A nanobody against a streptococcal EutP/PduV family GTP-binding protein

The site on this target, a EutP/PduV family GTP-binding protein from Streptococcus, posed a problem of mixed chemistry. Its helices and strands set aliphatic side chains among acidic and basic ones, so a binder had to cover nonpolar surface without leaving the neighboring charges short of partners. The binder was a nanobody of 125 residues. All structures and binding outcomes described here were computed, and none was measured.

Target sequence: MKKRILVVGPGDSGKREVIQFLEGRREIKLIESIVYGSRTIYVPDSYLRSPGMKKHIIATQQNAYCIVMLLPSDRNYRVYSPNFAQVFRIPSLGVIVHHSEQLENNTTDCLLELRETGVNELIELDLEDYDTYVALLEKIKNLKEGNQ

Starting nanobody sequence: EVQLVESGGGLVQPGGSLRLSCAASGVTSSNYMMGWFRQAPGKGREFVATHISINLFRRTNYADSVKGRFTISRDNAGNSVYLQMNSLRAEDTAVYYCLFMGFSSTDPAQNGDYWGQGTQVTVSS

Here is the predicted structure of the unmutated complex.
Amino acid sequence: MKKRILVVGPGDSGKREVIQFLEGRREIKLIESIVYGSRTIYVPDSYLRSPGMKKHIIATQQNAYCIVMLLPSDRNYRVYSPNFAQVFRIPSLGVIVHHSEQLENNTTDCLLELRETGVNELIELDLEDYDTYVALLEKIKNLKEGNQ
Amino acid sequence: EVQLVESGGGLVQPGGSLRLSCAASGVTSSNYMMGWFRQAPGKGREFVATHISINLFRRTNYADSVKGRFTISRDNAGNSVYLQMNSLRAEDTAVYYCLFMGFSSTDPAQNGDYWGQGTQVTVSS
Repeated sequence: MKKRILVVGPGDSGKREVIQFLEGRREIKLIESIVYGSRTIYVPDSYLRSPGMKKHIIATQQNAYCIVMLLPSDRNYRVYSPNFAQVFRIPSLGVIVHHSEQLENNTTDCLLELRETGVNELIELDLEDYDTYVALLEKIKNLKEGNQ
Repeated sequence: EVQLVESGGGLVQPGGSLRLSCAASGVTSSNYMMGWFRQAPGKGREFVATHISINLFRRTNYADSVKGRFTISRDNAGNSVYLQMNSLRAEDTAVYYCLFMGFSSTDPAQNGDYWGQGTQVTVSS
């Protein structure tokens, strides 16, 4: 079975944009269930909001070589519980996602939340800056090679 | 190991100014958050201002309660971080702590949360 990139995040976190980039396709059908693409695994945001659904995310790691945890910098609520990343046996990458708006983003709050989840690796992504997508891909490739 | 030494605290009247300094040693990671948190008596430690250096990004963030009054800056020649505090108010009275939080894939010793011992700021008439 080919292992994939597990992508999680709340609604409006850039999941579609990230999956489109990683799959190399503009047309991606995302529904309210786990979706296996060629390179990615999409998890609906509803799975993060429900304690009973978290176990389905954890089980999906058997088909993944890393988990990418998206966190939008303009959110006004806590997305991930403490130690969320530590329950996974695969490498985890925290990604702070910035929308192309002239907003004051509290990146500090995002770093603190992701640190509490247990990620040791972090990157920032600007949805309107292609170089940041390239940096994301390079980090994911390094995680795959270290996991092999 | 990362070590932090704060200085510059003291007693000041409302409306006055202070400049805090944090000298860091042992920092080797290029990916980190460094900045200031404060703790008033009987309260939890709260975010004040941070400088963030993560890959392609260099950012400063401020708590809403200090925006426009406090300015965080760095020493271009060294690993020092400063907090310029203007228009001080009684509610700014607290122990101010410097924090370094590293994100290194190559040096695990940089990945700890390192705090200074704190410096007291008291704003009183």

Residues were numbered sequentially along each chain, not by an antibody convention. In the starting model, the nanobody's CDR2 loop lay against Ile123 and Glu124 on a target strand and reached Asp131 and Thr132 on a helix. CDR3 gathered around the target's Arg115, while CDR1 and framework residues met Thr108 and Leu111. Each step altered the running best, initially the starting design, and was judged against it. All substitutions were in the nanobody.

1. Gly102Pro altered a CDR3 residue whose backbone hydrogen-bonded to the target's Arg115. For this variant, the prediction was that binding deteriorated, and it was set aside. No reliable bound arrangement emerged. Proline lacks an amide hydrogen and restricts the backbone, so it may have prevented the loop from taking the shape that glycine allowed beside Arg115.

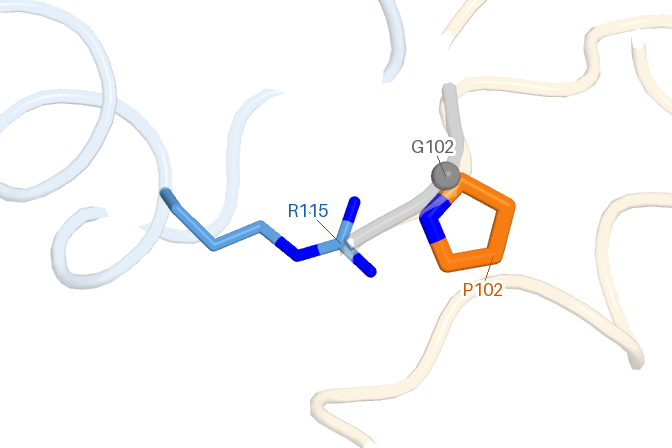
Gly102Pro is shown near the target's Arg115, with the old residue in gray, the new one in orange and the target in blue. Dashes in these pictures mark polar contacts in a single prediction; the text follows the consensus of the predictions, so the two can differ.

2. Ile54Leu changed a CDR2 side chain that rested against the target's Ile123 and Glu124. The computed effect was a probable improvement, and the variant became the running best. Leu54 touched Leu122 and Glu124, while the nanobody's Asn61 lost a hydrogen bond to the backbone of the target's Thr108. Leucine branches one carbon farther from the main chain than isoleucine, which perhaps let it fit better against the nonpolar part of the strand.

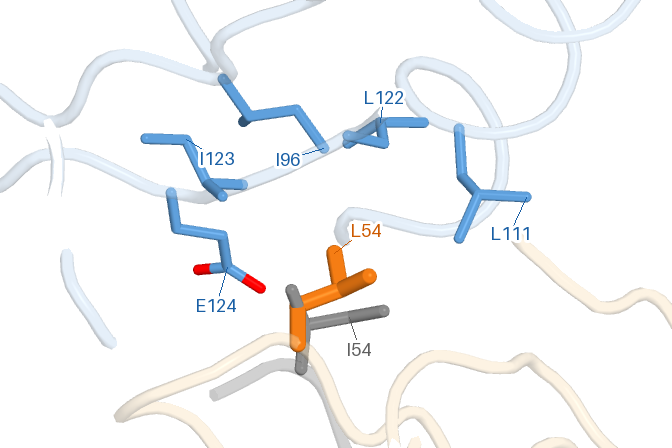
Ile54Leu is shown with the target's Ile96, Leu111, Leu122, Ile123 and Glu124.

3. Ser105Leu replaced a CDR3 serine that lay against the target's Glu121 and hydrogen-bonded to it through both backbone and side chain. The variant was predicted to be about as good a binder as the running best, and was not retained. Leu105 gave up those bonds but contacted Asn120, Glu121 and Leu143. Elsewhere, the nanobody's Asn31 gained a hydrogen bond to Glu121, and its Phe103 came against the same residue. The polar losses and the new contacts seem to have roughly canceled.

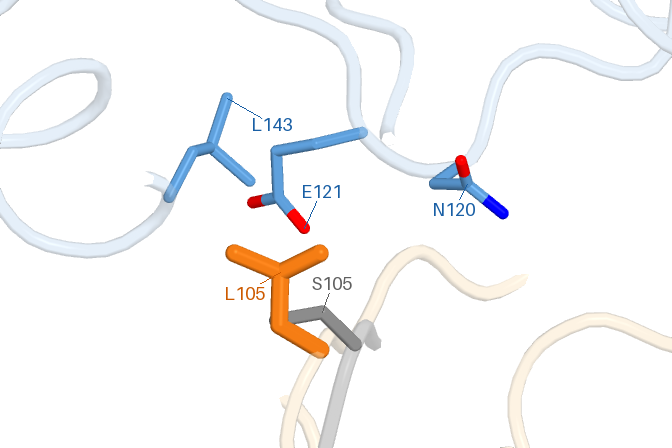
Ser105Leu is shown with the target's Asn120, Glu121 and Leu143.

4. Gly112Asp added an acidic side chain to a CDR3 residue whose backbone hydrogen-bonded to the target's Arg115. Taken on its own, the substitution appeared binding-neutral in the model, and the running best stood. Asp112 preserved the backbone bond but formed no salt bridge. An opposite charge near the arginine apparently offered little when it did not actually pair with it.

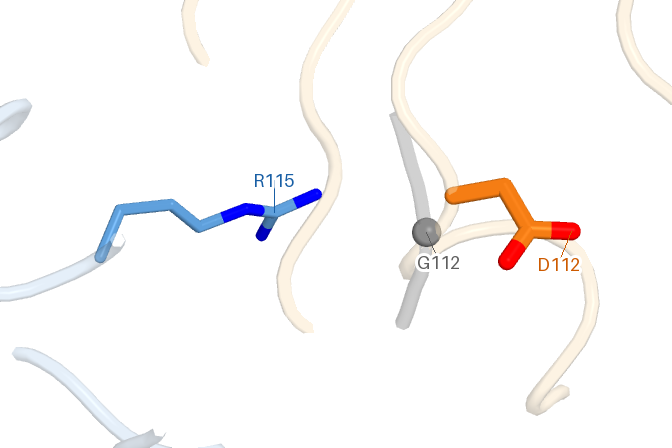
Gly112Asp is shown beside the target's Arg115.

5. Gly112Arg placed a basic side chain on the same glycine, with its backbone bond to the target's Arg115. Modelled binding improved, and this variant became the running best. Arg112 made the same backbone bond and no new contact, so the contacts did not explain the gain. Since aspartate had also been tolerated, the position evidently had room for a side chain, and arginine may have acted through loop shape or overall charge.

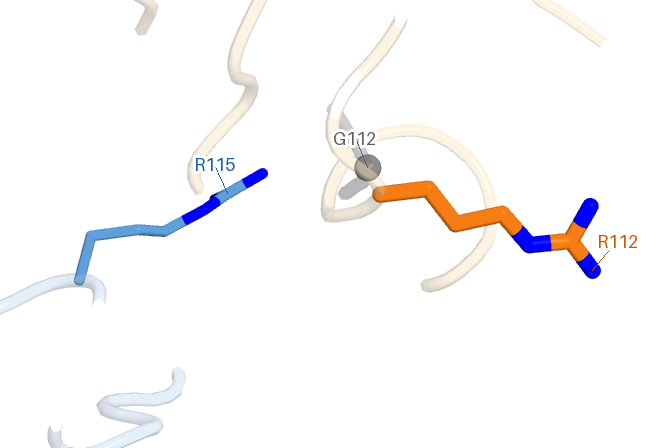
Gly112Arg is shown beside the target's Arg115.

6. Ser29Leu changed a CDR1 residue that had no consistent contact with the target. The predicted result was a severe impairment, and serine was kept. The variant could not be placed on the target with any certainty. No lost contact accounted for this, although a bulky nonpolar group in place of a small polar one could have disturbed the conformation of CDR1.

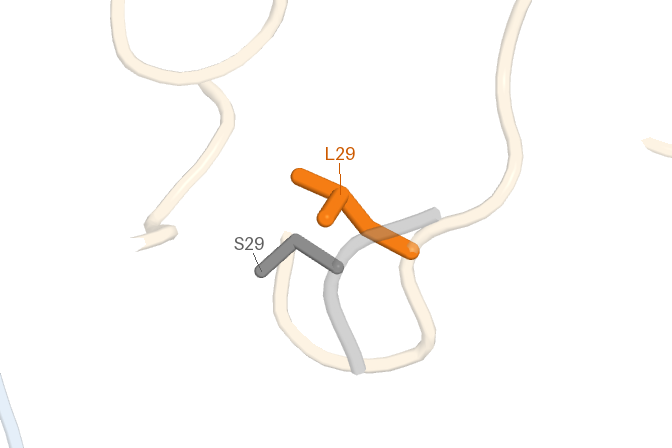
Ser29Leu is shown with no target residue near enough to be drawn.

7. Ile52Val shortened a CDR2 side chain that lay against the target's helical Leu111. The variant was computed to be a worse binder than the running best and was dropped. Val52 still reached Leu111. The nanobody's Asn61 gained a hydrogen bond to the target's Thr107, while its Ser105 lost the backbone bond to Glu121. With one carbon fewer, valine probably covered the leucine less completely.

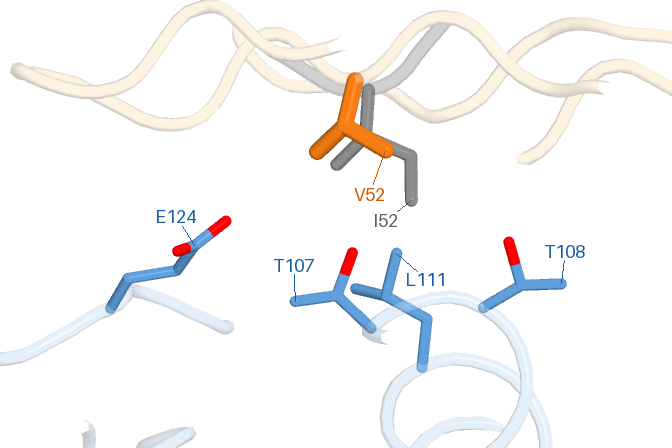
Ile52Val is shown with the target's Thr107, Thr108, Leu111 and Glu124.

8. Thr106Asp introduced a charge at a CDR3 position that had no persistent partner on the target. By itself, it appeared to disfavor binding in the prediction, so threonine remained. Asp106 found no lasting partner either, leaving the decline unexplained by contacts. One possibility was that added negative charge was unwelcome on a loop that ran past the target's Glu121.

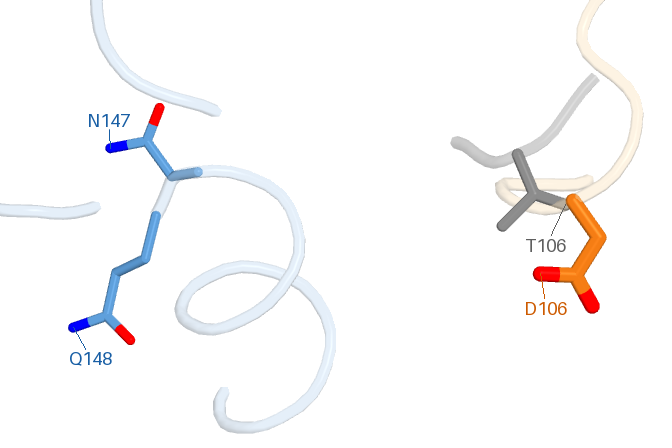
Thr106Asp is shown with the target's Asn147 and Gln148.

9. Asn31Val replaced a CDR1 residue that only grazed the target's Glu121, Leu122, Ile123 and Lys139. For this variant, predicted binding deteriorated sharply, and the running best was unchanged. The modelling settled on no dependable complex. Valine cannot form side-chain hydrogen bonds and is branched close to the backbone, either of which might have suited it poorly to a place near two charged residues.

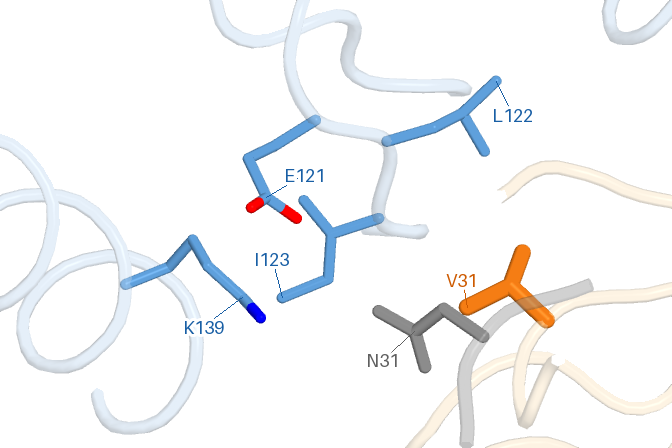
Asn31Val is shown with the target's Glu121, Leu122, Ile123 and Lys139.

10. Thr50His/Ser105Leu changed two residues together. Thr50 in CDR2 had hydrogen-bonded to the target's Thr108, and Ser105 in CDR3 had contacted and hydrogen-bonded to Glu121. The modelled effect was a probable improvement, and both substitutions were carried forward. His50 kept a hydrogen bond to Thr108 and also pressed against it, while Leu105 met Pro91, Asn120, Glu121 and Leu143. The nanobody's Asn31 gained a hydrogen bond to Glu121, Phe103 reached Val119, and Ser104 bonded backbone to backbone with Asn120. Its Phe47 lost contact with Asn106 and Thr108, and its Phe57 with Leu103. Closer seating of CDR3 may have outweighed these losses. Ser105Leu alone had been neutral, but in a design lacking Arg112, so the gain could not be assigned to either substitution.

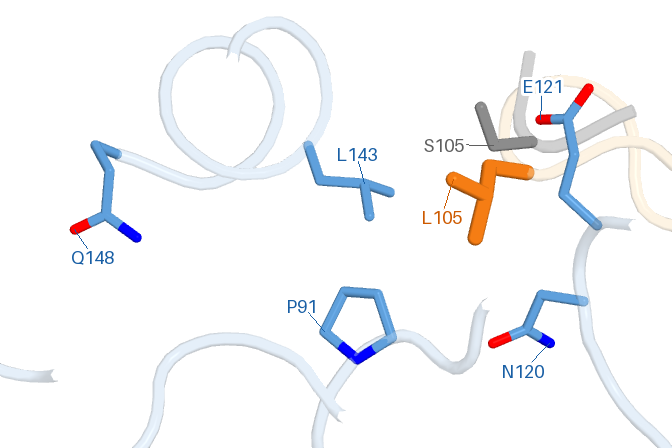
Ser105Leu, one of the paired substitutions, is shown with the target's Pro91, Asn120, Glu121, Leu143 and Gln148.

11. Asn31Tyr enlarged the CDR1 residue that now hydrogen-bonded to the target's Glu121. The variant was predicted to be a much worse binder than the running best and was discarded. It yielded no trustworthy bound structure. Tyrosine can donate a hydrogen bond, but from the far end of a large ring. Together with the valine result, this suggested that the position needed a side chain both compact and polar.

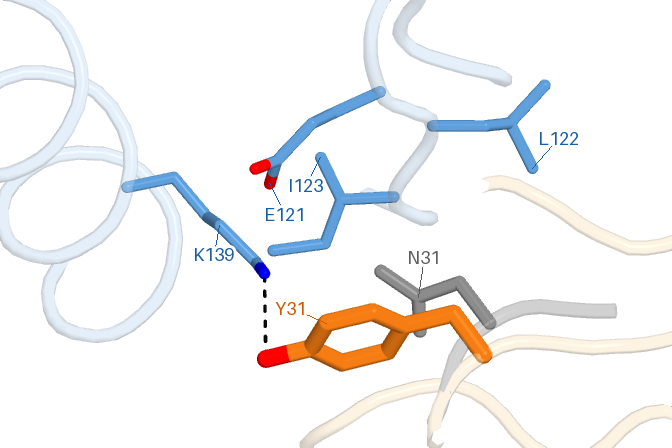
Asn31Tyr is shown with the target's Glu121, Leu122, Ile123 and Lys139.

12. Phe103Pro removed a CDR3 aromatic ring that sat among the target's Leu111, Arg115, Val119, Glu121 and Leu122. On its own, the substitution appeared to disfavor computed binding strongly, and phenylalanine stayed. The variant's position on the target was left uncertain. Proline was probably too small to fill the space between helix and strand, and it may also have bent the loop that approached Arg115.

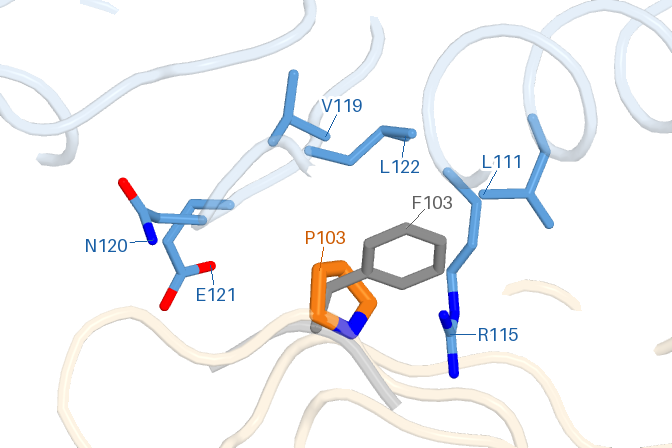
Phe103Pro is shown with the target's Leu111, Arg115, Val119, Asn120, Glu121 and Leu122.

13. Leu56Ala trimmed a CDR2 side chain that lay across the target's helical Asp131, Thr132 and Ala135. Binding was predicted to deteriorate greatly, and the variant was not kept. No convincing docked arrangement was obtained. A methyl group presumably could not span the stretch of helix that leucine had covered, leaving this part of CDR2 without its anchor.

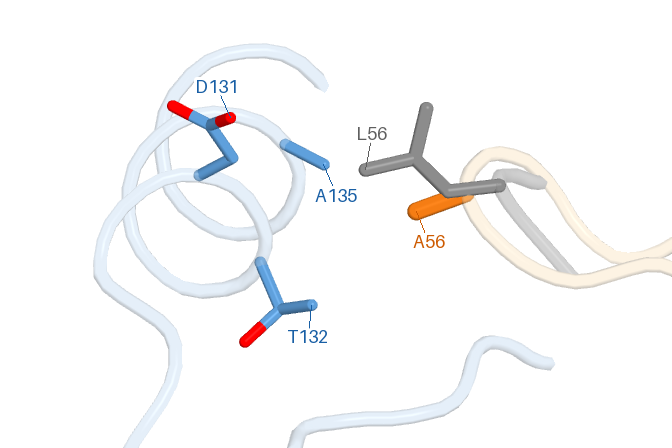
Leu56Ala is shown with the target's Asp131, Thr132 and Ala135.

14. Asn55Ser shortened the neighboring CDR2 residue, which touched the target's Ile123. The calculation indicated a probable improvement, and the variant became the running best. Ser55 touched the same isoleucine, so the contacts gave no clear reason. The smaller side chain may have eased the loop's fit or placed less polar material against a nonpolar partner.

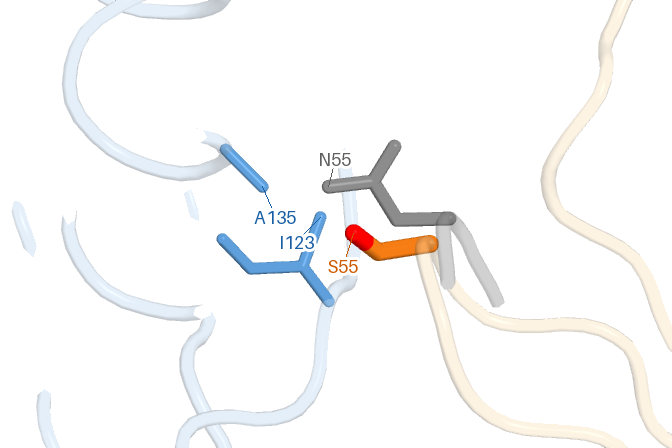
Asn55Ser is shown with the target's Ile123 and Ala135.

15. Leu105Ser restored the original CDR3 residue in place of a leucine that now rested on the target's Glu121 and Leu143. The variant was computed to be a far worse binder than the running best, so leucine was retained. The model offered no secure placement for it. Serine and leucine had been comparable in step 3, which suggested that the design, having since acquired Arg112, His50 and Ser55, had come to rely on leucine's reach toward Leu143.

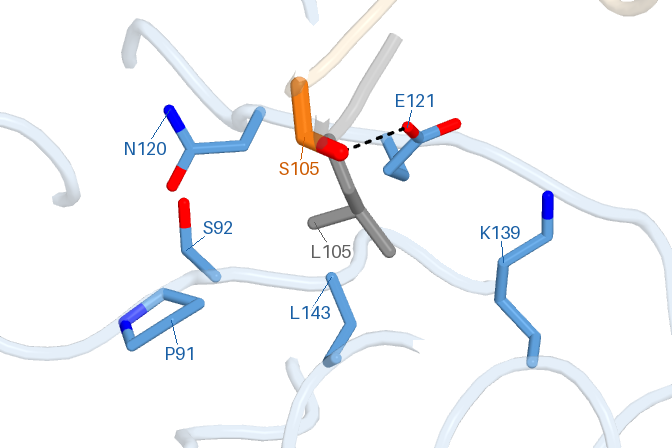
Leu105Ser is shown with the target's Pro91, Ser92, Asn120, Glu121, Lys139 and Leu143.

16. Leu105Asn exchanged the same leucine, lying against the target's Glu121 and Leu143, for a polar residue of similar size. Taken alone, it appeared to disfavor predicted binding heavily, and the running best stood. Again no credible complex resulted. Since both serine and asparagine fared badly in this background, nonpolar character probably mattered here, and bulk alone was not enough.

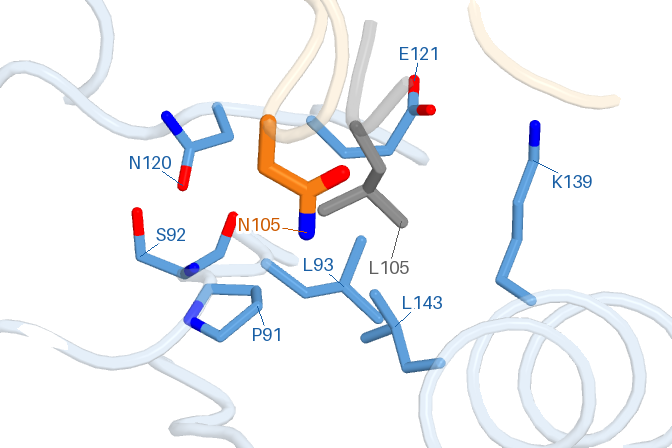
Leu105Asn, overlaid on the earlier design's pose, is shown with the target's Pro91, Ser92, Leu93, Asn120, Glu121, Lys139 and Leu143.

The best design overall was that of step 14, carrying Thr50His/Ile54Leu/Asn55Ser/Ser105Leu/Gly112Arg. It was predicted to bind far better than the starting nanobody, and its interface was modelled with confidence.

Final nanobody sequence: EVQLVESGGGLVQPGGSLRLSCAASGVTSSNYMMGWFRQAPGKGREFVAHHISLSLFRRTNYADSVKGRFTISRDNAGNSVYLQMNSLRAEDTAVYYCLFMGFSLTDPAQNRDYWGQGTQVTVSS

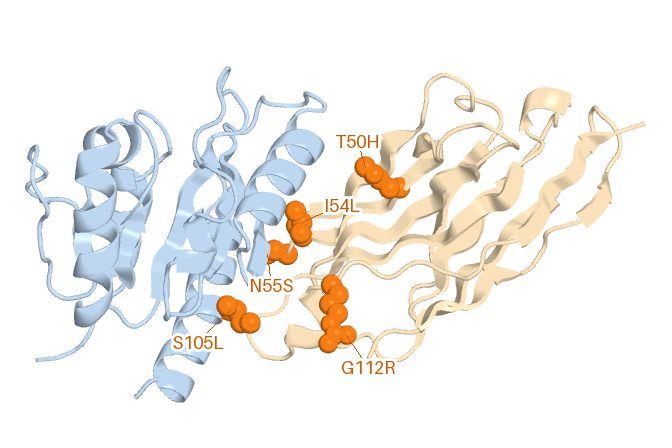
The whole final complex is shown with the target in pale blue, the nanobody in pale orange and the side chains that differ from the start as orange spheres.

The predictions favored a binder that covered the target's nonpolar patches with full-sized hydrophobic side chains. In the nanobody these were Phe103 between the target's Leu111 and Leu122, Ile52 on Leu111, Leu54 along the strand from Leu122 to Glu124, Leu56 on Thr132 and Ala135, and, in the later designs, Leu105 against Leu143. Compact polar residues were favored at position 31, where asparagine bonded to Glu121 and the backbone of Leu122, and at position 55, where serine lay beside Ile123.

In the final model, the target's Arg115 was held by the backbones of the nanobody's Gly102, Asn111 and Arg112 and by a salt bridge from Asp113. The nanobody's Arg59 paired with Glu124, and its His50 and Asn61 bonded to Thr108. Of these, Asn111, Asp113, Arg59 and Asn61 were never varied, and His50 was never tested alone. The predictions disfavored proline at 102 or 103, smaller side chains at 52 or 56, valine or tyrosine at 31, and polar residues at 105 once the other substitutions were in place. They also disfavored leucine at 29 and aspartate at 106, although neither position made steady contact with the target.